# Substitutions in a minibinder against a Niastella DUF6968 protein

The starting design is a helical minibinder of 69 residues that rests its second and fourth helices against the target, a DUF6968 domain-containing protein from Niastella. Every structure and binding outcome described here is computed rather than measured.

Target sequence: MRTYIAERTLYLKNADEEVKEVNLGIGQPYYREEGNWACPIQLIGLFENLSDVPGEDSFQALMLAQNLARTLLNALVEKGWSVYCFEDKEVDVDTLFKVGI

Starting binder sequence: MSLKEKLEELKEIYKEYPGSNEFWELVPEIGLSDDFKEYYDEYIKEIKKIIDDSDLIKDVLQIWEFFLQ

The predicted pose of the binder on its target:
Amino acid sequence: MRTYIAERTLYLKNADEEVKEVNLGIGQPYYREEGNWACPIQLIGLFENLSDVPGEDSFQALMLAQNLARTLLNALVEKGWSVYCFEDKEVDVDTLFKVGI
Amino acid sequence: MSLKEKLEELKEIYKEYPGSNEFWELVPEIGLSDDFKEYYDEYIKEIKKIIDDSDLIKDVLQIWEFFLQ
Repeated sequence: MRTYIAERTLYLKNADEEVKEVNLGIGQPYYREEGNWACPIQLIGLFENLSDVPGEDSFQALMLAQNLARTLLNALVEKGWSVYCFEDKEVDVDTLFKVGI
Repeated sequence: MSLKEKLEELKEIYKEYPGSNEFWELVPEIGLSDDFKEYYDEYIKEIKKIIDDSDLIKDVLQIWEFFLQ
């Protein structure tokens, strides 16, 4: 099932002032026939076709999925992008995932 | 780290736990490296030898293509 249980819109701005609207989504972890779990993840506007993230249980799959999103967003910041909740509210990526803004 | 060293580290991480946090941290780190654009074809050639999981290789190639731009 592709129902996302948590979503938020982010705005990413590069050094040239170009803005990308990015939809971050995390889905419900589910059990797979391979004997492990997987958690859907999306970053629409950046990576259109990310695979569900596998884990040994539903908790691990969920944690790995959200960490993948955090890691990719941090890499974009290192490449010179800025992350905003609104067009005028820049946020720190690690704070977004650790504390919640 | 050199191209060779980065790919050897990725290979070791992949063998231990494909799709781990360590794996996903190294993938974009490679894409951010100073030599990435120049050696892109070599990175692609070598990564296809390392990753045999069809979902993971697809994700890596998608991510690296974005960083190439």

Binder helix 2 follows a helix of the target: Asn21, Trp24 and Glu25 meet target Asn67, Leu68 and Arg70, while binder Pro28 and Leu32 lie against target Ala75. Binder helix 4 begins with polar contacts, as Asp55, Lys58, Asp59 and Gln62 hydrogen-bond to the target loop from Glu48 to Ser51. Farther along, binder Ile63, Phe66 and Phe67 cover a hydrophobic patch around target Phe47, Leu72 and Leu76.

Each trial modifies the parent sequence, meaning the best design so far, and is compared with it.

## Trial 1: D59N + W64L

In helix 4, Asp59 hydrogen-bonds to the backbone and side chain of target Ser51, while binder Trp64 has no lasting contact. The variant is a comparable predicted binder, and the parent sequence stays.

Asn59 keeps the backbone bond and adds packing on target Leu50. Binder Asp55 and Leu56 reach target Arg32 and Pro54, but binder Lys58 loses its hydrogen bonds, so gains and losses may cancel.

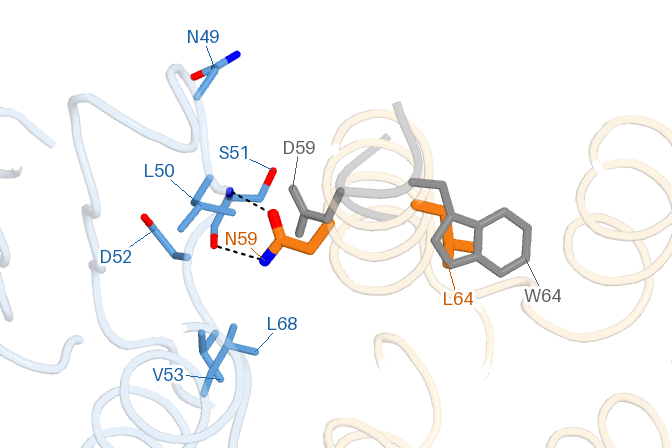
D59N + W64L near target Asn49, Leu50 and Ser51, with old side chains gray, new ones orange and target residues blue. Only one of the repeated predictions is pictured each time, with dashes for its possible hydrogen bonds; the description keeps to bonds found in a majority of the models.

## Trial 2: K58R + I63R + F67I

Lys58 bonds to target Asn49 and Ser51, Ile63 sits against target Phe47 and Leu72, and Phe67 covers target Ala75, Leu76 and Lys79. The result is a far poorer predicted binder.

It cannot be placed reliably on the target, so its contacts are unknown. Burying arginine's charge in the hydrophobic patch is a plausible cause, though I63R is not tested alone.

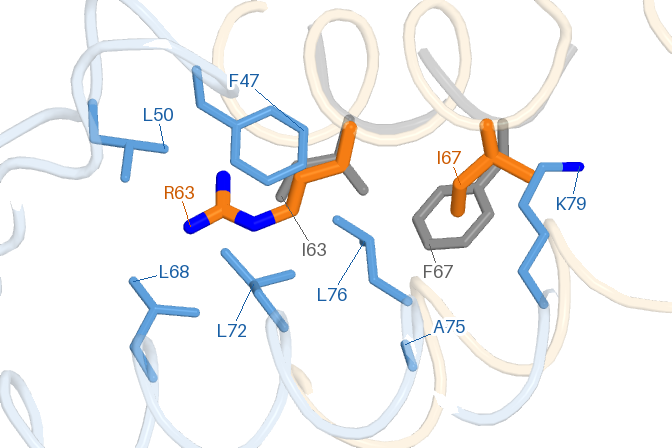
I63R + F67I laid onto the parent's pose, near target Phe47, Leu72 and Leu76.

## Trial 3: Y17F + F66E

Tyr17, in a binder loop, hydrogen-bonds to target Gln60, and Phe66 touches target Lys20, Leu46, Phe47 and Leu76. Predicted binding is essentially unchanged, and neither substitution is kept.

Lacking the hydroxyl, Phe17 only grazes the target. Glu66 still contacts target Phe47 and forms a salt bridge with target Lys20, which may offset the lost hydrophobic packing.

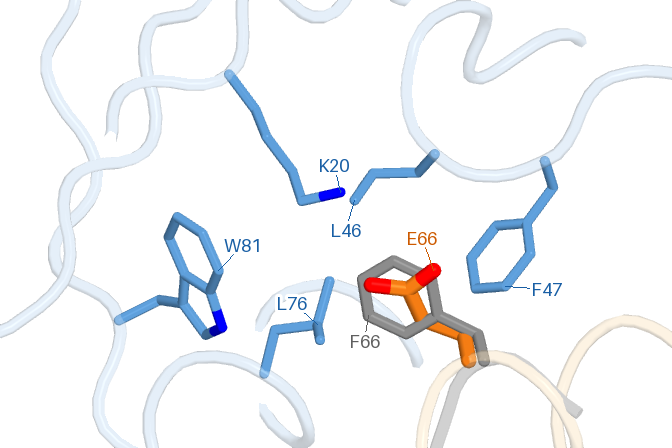
F66E among target Lys20, Leu46, Phe47, Leu76 and Trp81.

## Trial 4: W24V + F66I

Trp24 in helix 2 leans on target Leu68, and Phe66 spans the patch around target Phe47. Replacing both gives a poorer predicted binder.

Val24 still reaches target Leu68, but Ile66 retains only target Phe47. The smaller side chains probably bury less surface, and isoleucine, unlike glutamate, offers no salt bridge in return.

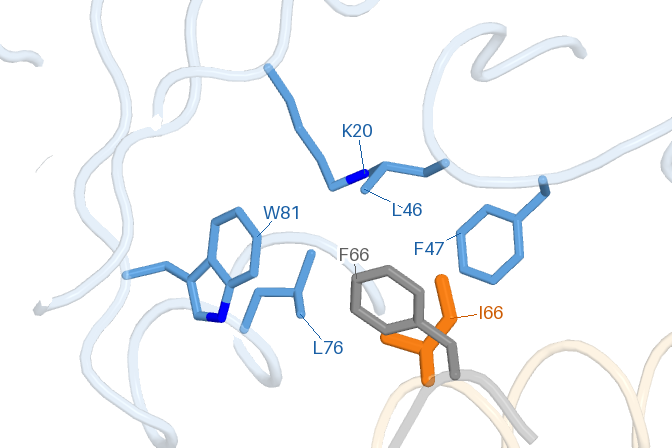
F66I with target Lys20, Leu46, Phe47, Leu76 and Trp81.

## Trial 5: Q62Y + I63W + F67V

Gln62 touches target Phe47 and bonds to the backbone of target Glu48 and Asn49, while binder Ile63 and Phe67 occupy the hydrophobic patch. This combination is a much poorer predicted binder.

No dependable arrangement of the complex emerges. Adjacent bulky rings may crowd target Phe47 while valine leaves a gap, but these effects cannot be separated.

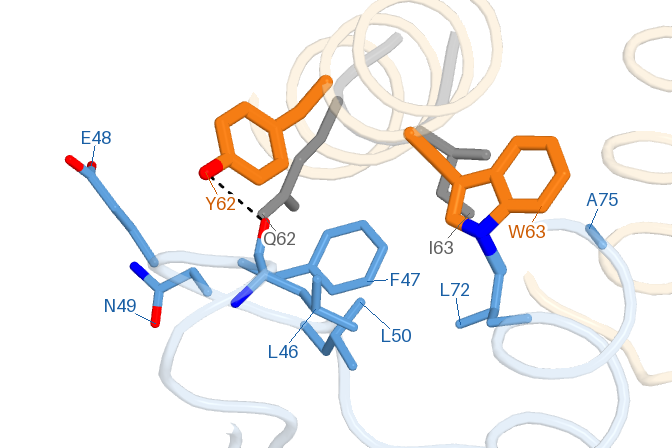
Q62Y + I63W near target Phe47, Glu48, Asn49 and Leu72.

## Trial 6: P28A + D59N + Q62I

Pro28 in helix 2 rests on target Ala75, Asp59 bonds to target Ser51, and Gln62 engages target Phe47 through Asn49. The variant is a better predicted binder and becomes the parent sequence.

Ile62 gives up hydrogen bonding and packs against target Phe47 and Leu50, and Asn59 also meets that leucine. As in trial 1, binder Asp55 pairs with target Arg32 and binder Leu56 reaches target Pro54. Since D59N brings no net gain there, the benefit may come from nonpolar packing by Ile62 or from Ala28, which hardly contacts the target but suits a helix better than proline.

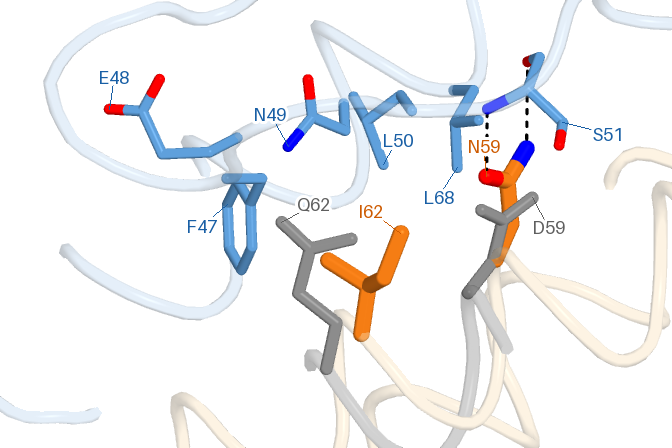
Q62I + D59N beside target Phe47, Asn49, Leu50 and Ser51.

## Trial 7: L32V + I62F

Leu32 in helix 2 lies against target Ala75, Glu78 and Lys79, and Ile62 against target Phe47 and Leu50. Together the substitutions make a poorer predicted binder.

Val32 keeps the same partners, whereas Phe62 trades target Phe47 for Asn49, and binder Lys58 loses its bond to the loop. The ring may fit this spot less snugly than isoleucine, although the shorter valine could also contribute.

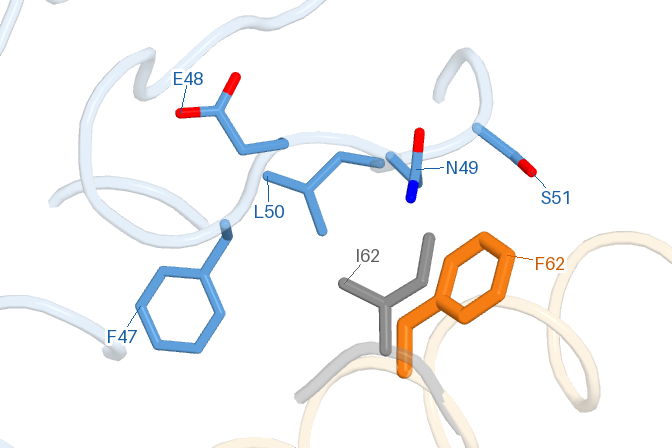
I62F against the target loop from Phe47 to Ser51.

## Trial 8: E25Q + L32E + L56N

Glu25 forms a salt bridge with target Arg70, Leu32 touches target Ala75, Glu78 and Lys79, and Leu56 covers target Pro54. A poorer predicted binder results.

Neutral Gln25 loses the salt bridge, Glu32 retains only target Lys79, and Asn56 stays on target Pro54. New polar contacts elsewhere apparently fail to repay the lost charge pairing and nonpolar surface.

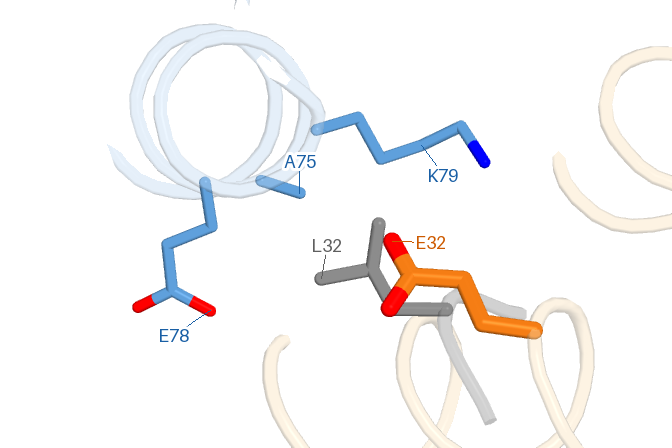
L32E beside target Ala75, Glu78 and Lys79.

## Trial 9: L32Q + K58R

Leu32 packs against the target helix at Ala75, Glu78 and Lys79, and binder Lys58 bonds to the backbone of target Asn49. This pair yields a far poorer predicted binder.

Gln32 loses target Glu78, while Arg58 keeps the backbone bond and adds one to target Ser51. A polar residue may be unwelcome at binder position 32, but the contacts do not explain so large a drop.

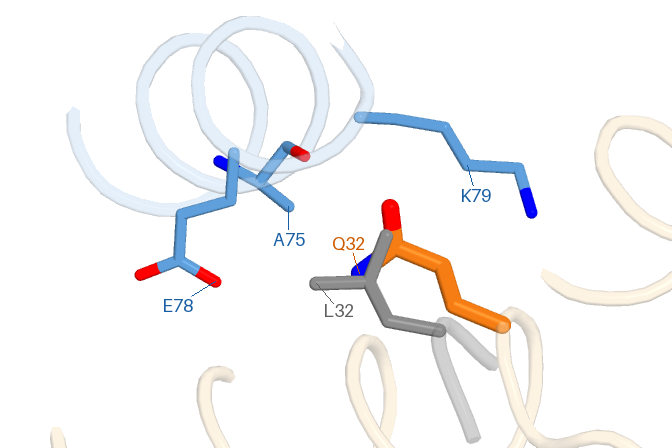
L32Q with target Ala75, Glu78 and Lys79.

## Trial 10: N21L + L32V + I62V

Asn21 hydrogen-bonds to target Asn67, Leu32 sits on the same target helix, and Ile62 contacts target Phe47 and Leu50. Compared with the parent sequence, this is a poorer predicted binder.

Each new residue keeps its packing partners, but leucine cannot make Asn21's hydrogen bond. That loss, or looser packing by the shorter valines, may be responsible.

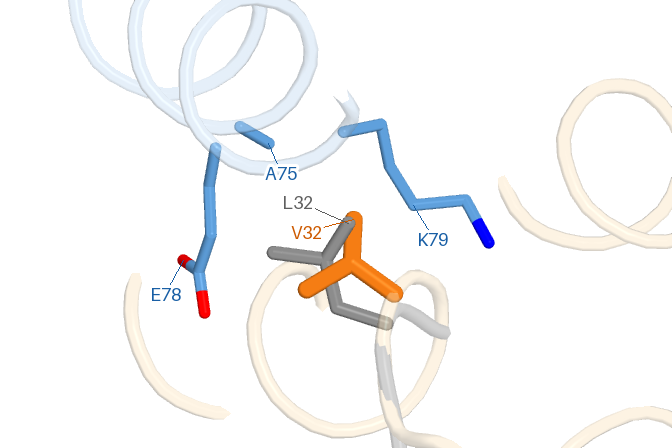
L32V facing target Ala75, Glu78 and Lys79.

## Trial 11: E25A + F66L + F67Y

Glu25 pairs with target Arg70. In this parent sequence, Phe66 touches target Leu46, Phe47, Leu76 and Trp81, and binder Phe67 touches target Leu76 and Lys79. The variant is a much poorer predicted binder.

The binder shifts on the target. Ala25 makes no lasting contact, Leu66 loses target Leu46 and Trp81, and Tyr67 exchanges its packing for a hydrogen bond to target Glu78. Disturbing both helices at once probably loosens the original fit.

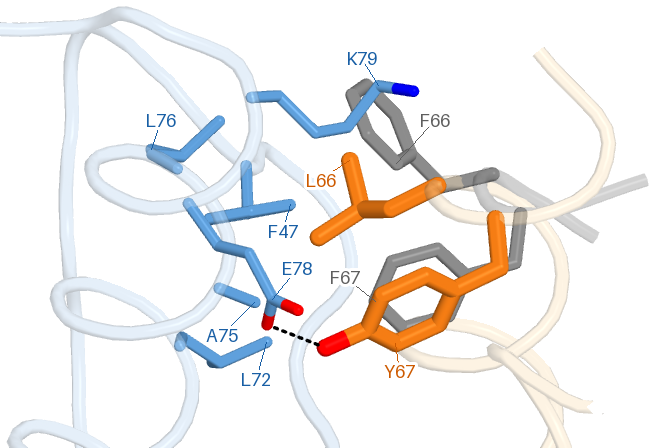
F66L + F67Y near target Phe47, Leu76, Glu78 and Lys79, with the old binder laid onto the new pose.

## Trial 12: D55E + F66L

Asp55 pairs with target Arg32 and touches target Ser51, while Phe66 sits among target Leu46, Phe47, Leu76 and Trp81. The outcome is a poorer predicted binder.

Glu55 preserves the aspartate's contacts, but Leu66 again misses target Leu46 and Trp81. Reduced coverage of the patch seems the likelier cause, though binder Lys58 also loses its bond to the loop.

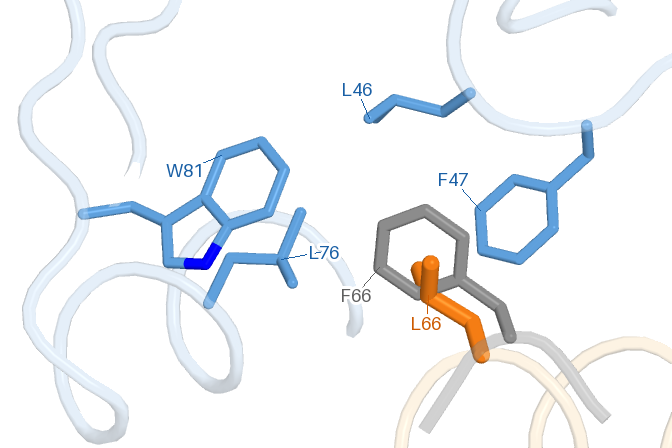
F66L among target Leu46, Phe47, Leu76 and Trp81.

## Trial 13: D53N + L56I

Asp53, in the loop before binder helix 4, has no consistent target contact, and Leu56 rests on target Pro54. These substitutions give a better predicted binder, and both pass into the parent sequence.

Ile56 stays on target Pro54, which Asn53 just brushes. A closer fit or the removal of a negative charge might help, but the nearly unchanged contacts leave the reason open.

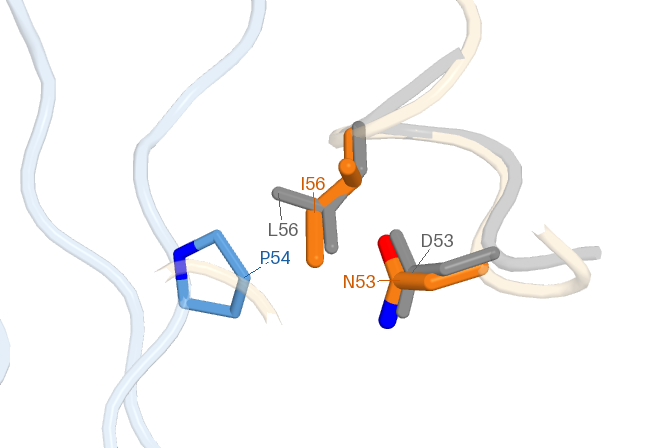
L56I + D53N next to target Pro54.

## Trial 14: N21Y + N59F + I62L

Asn21 bonds to target Asn67, Asn59 contacts target Leu50 and bonds to the backbone of target Ser51, and Ile62 touches target Phe47 and Leu50. The new sequence is a far poorer predicted binder.

Its position on the target is too uncertain to assign contacts. Aromatic rings in place of the small asparagines could both remove hydrogen bonds and crowd the interface.

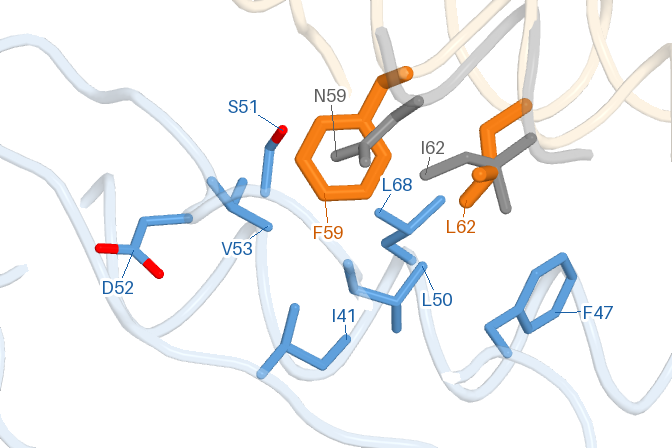
N59F + I62L near target Phe47, Leu50, Ser51 and Leu68.

## Trial 15: S2T + D52P

Binder Ser2 and Asp52 lie in loops, and neither holds a contact with the target. Changing them produces a poorer predicted binder.

Thr2 and Pro52 also stay off the target, so contacts offer no explanation. Proline may restrict the loop leading into helix 4.

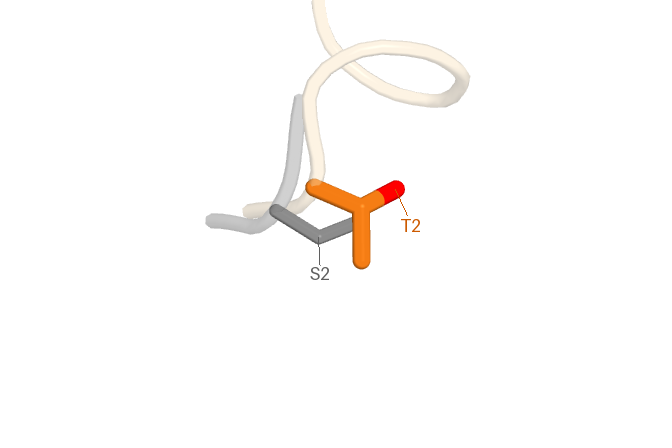
S2T, with no target residue close enough to draw.

## Trial 16: L26M + F36L

Leu26 in helix 2 and Phe36 in helix 3 make no sustained target contact. The variant is about as good a predicted binder as the parent sequence, which is retained.

Neither new residue engages the target. Packing around target Phe47 and Trp81 rearranges, apparently with little net effect.

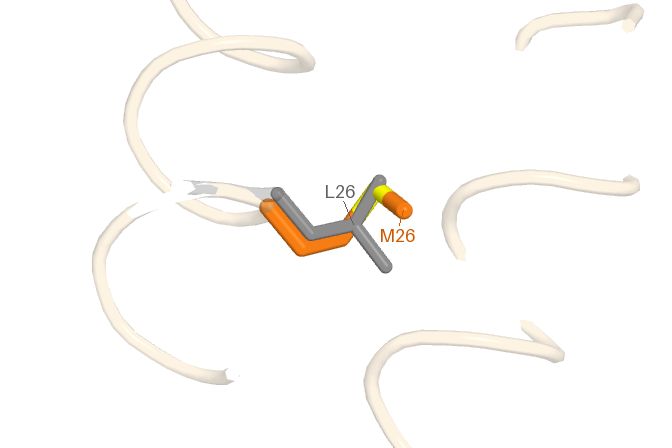
L26M, with no target residue near enough to appear.

## Trial 17: D55N + I62N + F66V

Asp55 pairs with target Arg32 and bonds to target Ser51, while binder Ile62 and Phe66 cover the nonpolar surface around target Phe47. This set makes a poorer predicted binder.

Asn55 and Asn62 bond to the backbone of target Asp52 and Asn49, respectively, and Val66 reaches only target Phe47. The new hydrogen bonds probably cannot replace the lost salt bridge and packing.

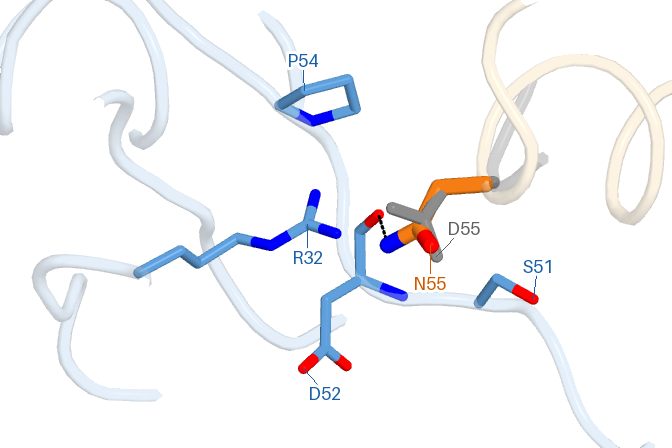
D55N with target Arg32, Ser51, Asp52 and Pro54.

## The best design

The design from trial 13 is the best overall. It carries P28A + D53N + L56I + D59N + Q62I, is a better predicted binder than the starting design, and has a confidently modelled interface.

Final binder sequence: MSLKEKLEELKEIYKEYPGSNEFWELVAEIGLSDDFKEYYDEYIKEIKKIIDNSDIIKNVLIIWEFFLQ

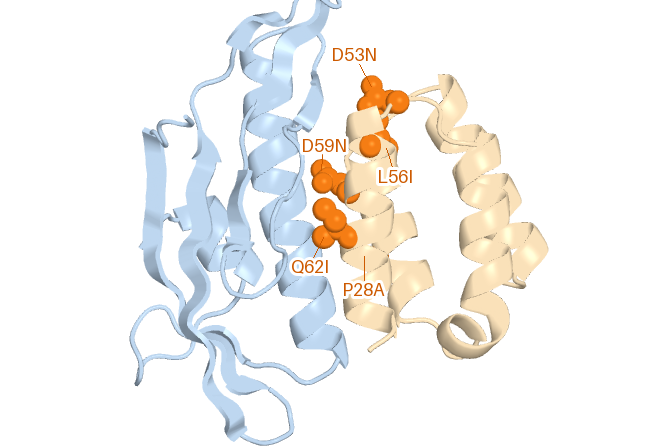
The whole final complex, with the target pale blue, the binder pale orange and side chains that differ from the start as orange spheres.

## What the target wants from a binder

Because substitutions always come in groups, preferences at single positions are inferences. The predictions favor hydrophobic cover from helix 4 over target Phe47, Leu50, Leu72 and Leu76, with isoleucine at binder positions 62 and 63 and phenylalanine at 66 and 67. Smaller aliphatic residues at 66 appear only in poorer predicted binders, although glutamate, able to pair with target Lys20, seems tolerated in the starting design.

Around this core, the favored binder has Asp55 opposite target Arg32, Ile56 on target Pro54 with binder Asn53 nearby, and Lys58 and Asn59 bonding to the target loop's backbone. On helix 2, it has Asn21 for target Asn67, Trp24 for target Leu68, Glu25 for target Arg70, a helix-friendly Ala28, and Leu32 against target Ala75, Glu78 and Lys79.

The predictions argue against shorter or polar side chains at binder position 32, charge or extra bulk at 63, aromatic rings at 21, 59 or 62, and trading hydrophobic packing for additional hydrogen bonds.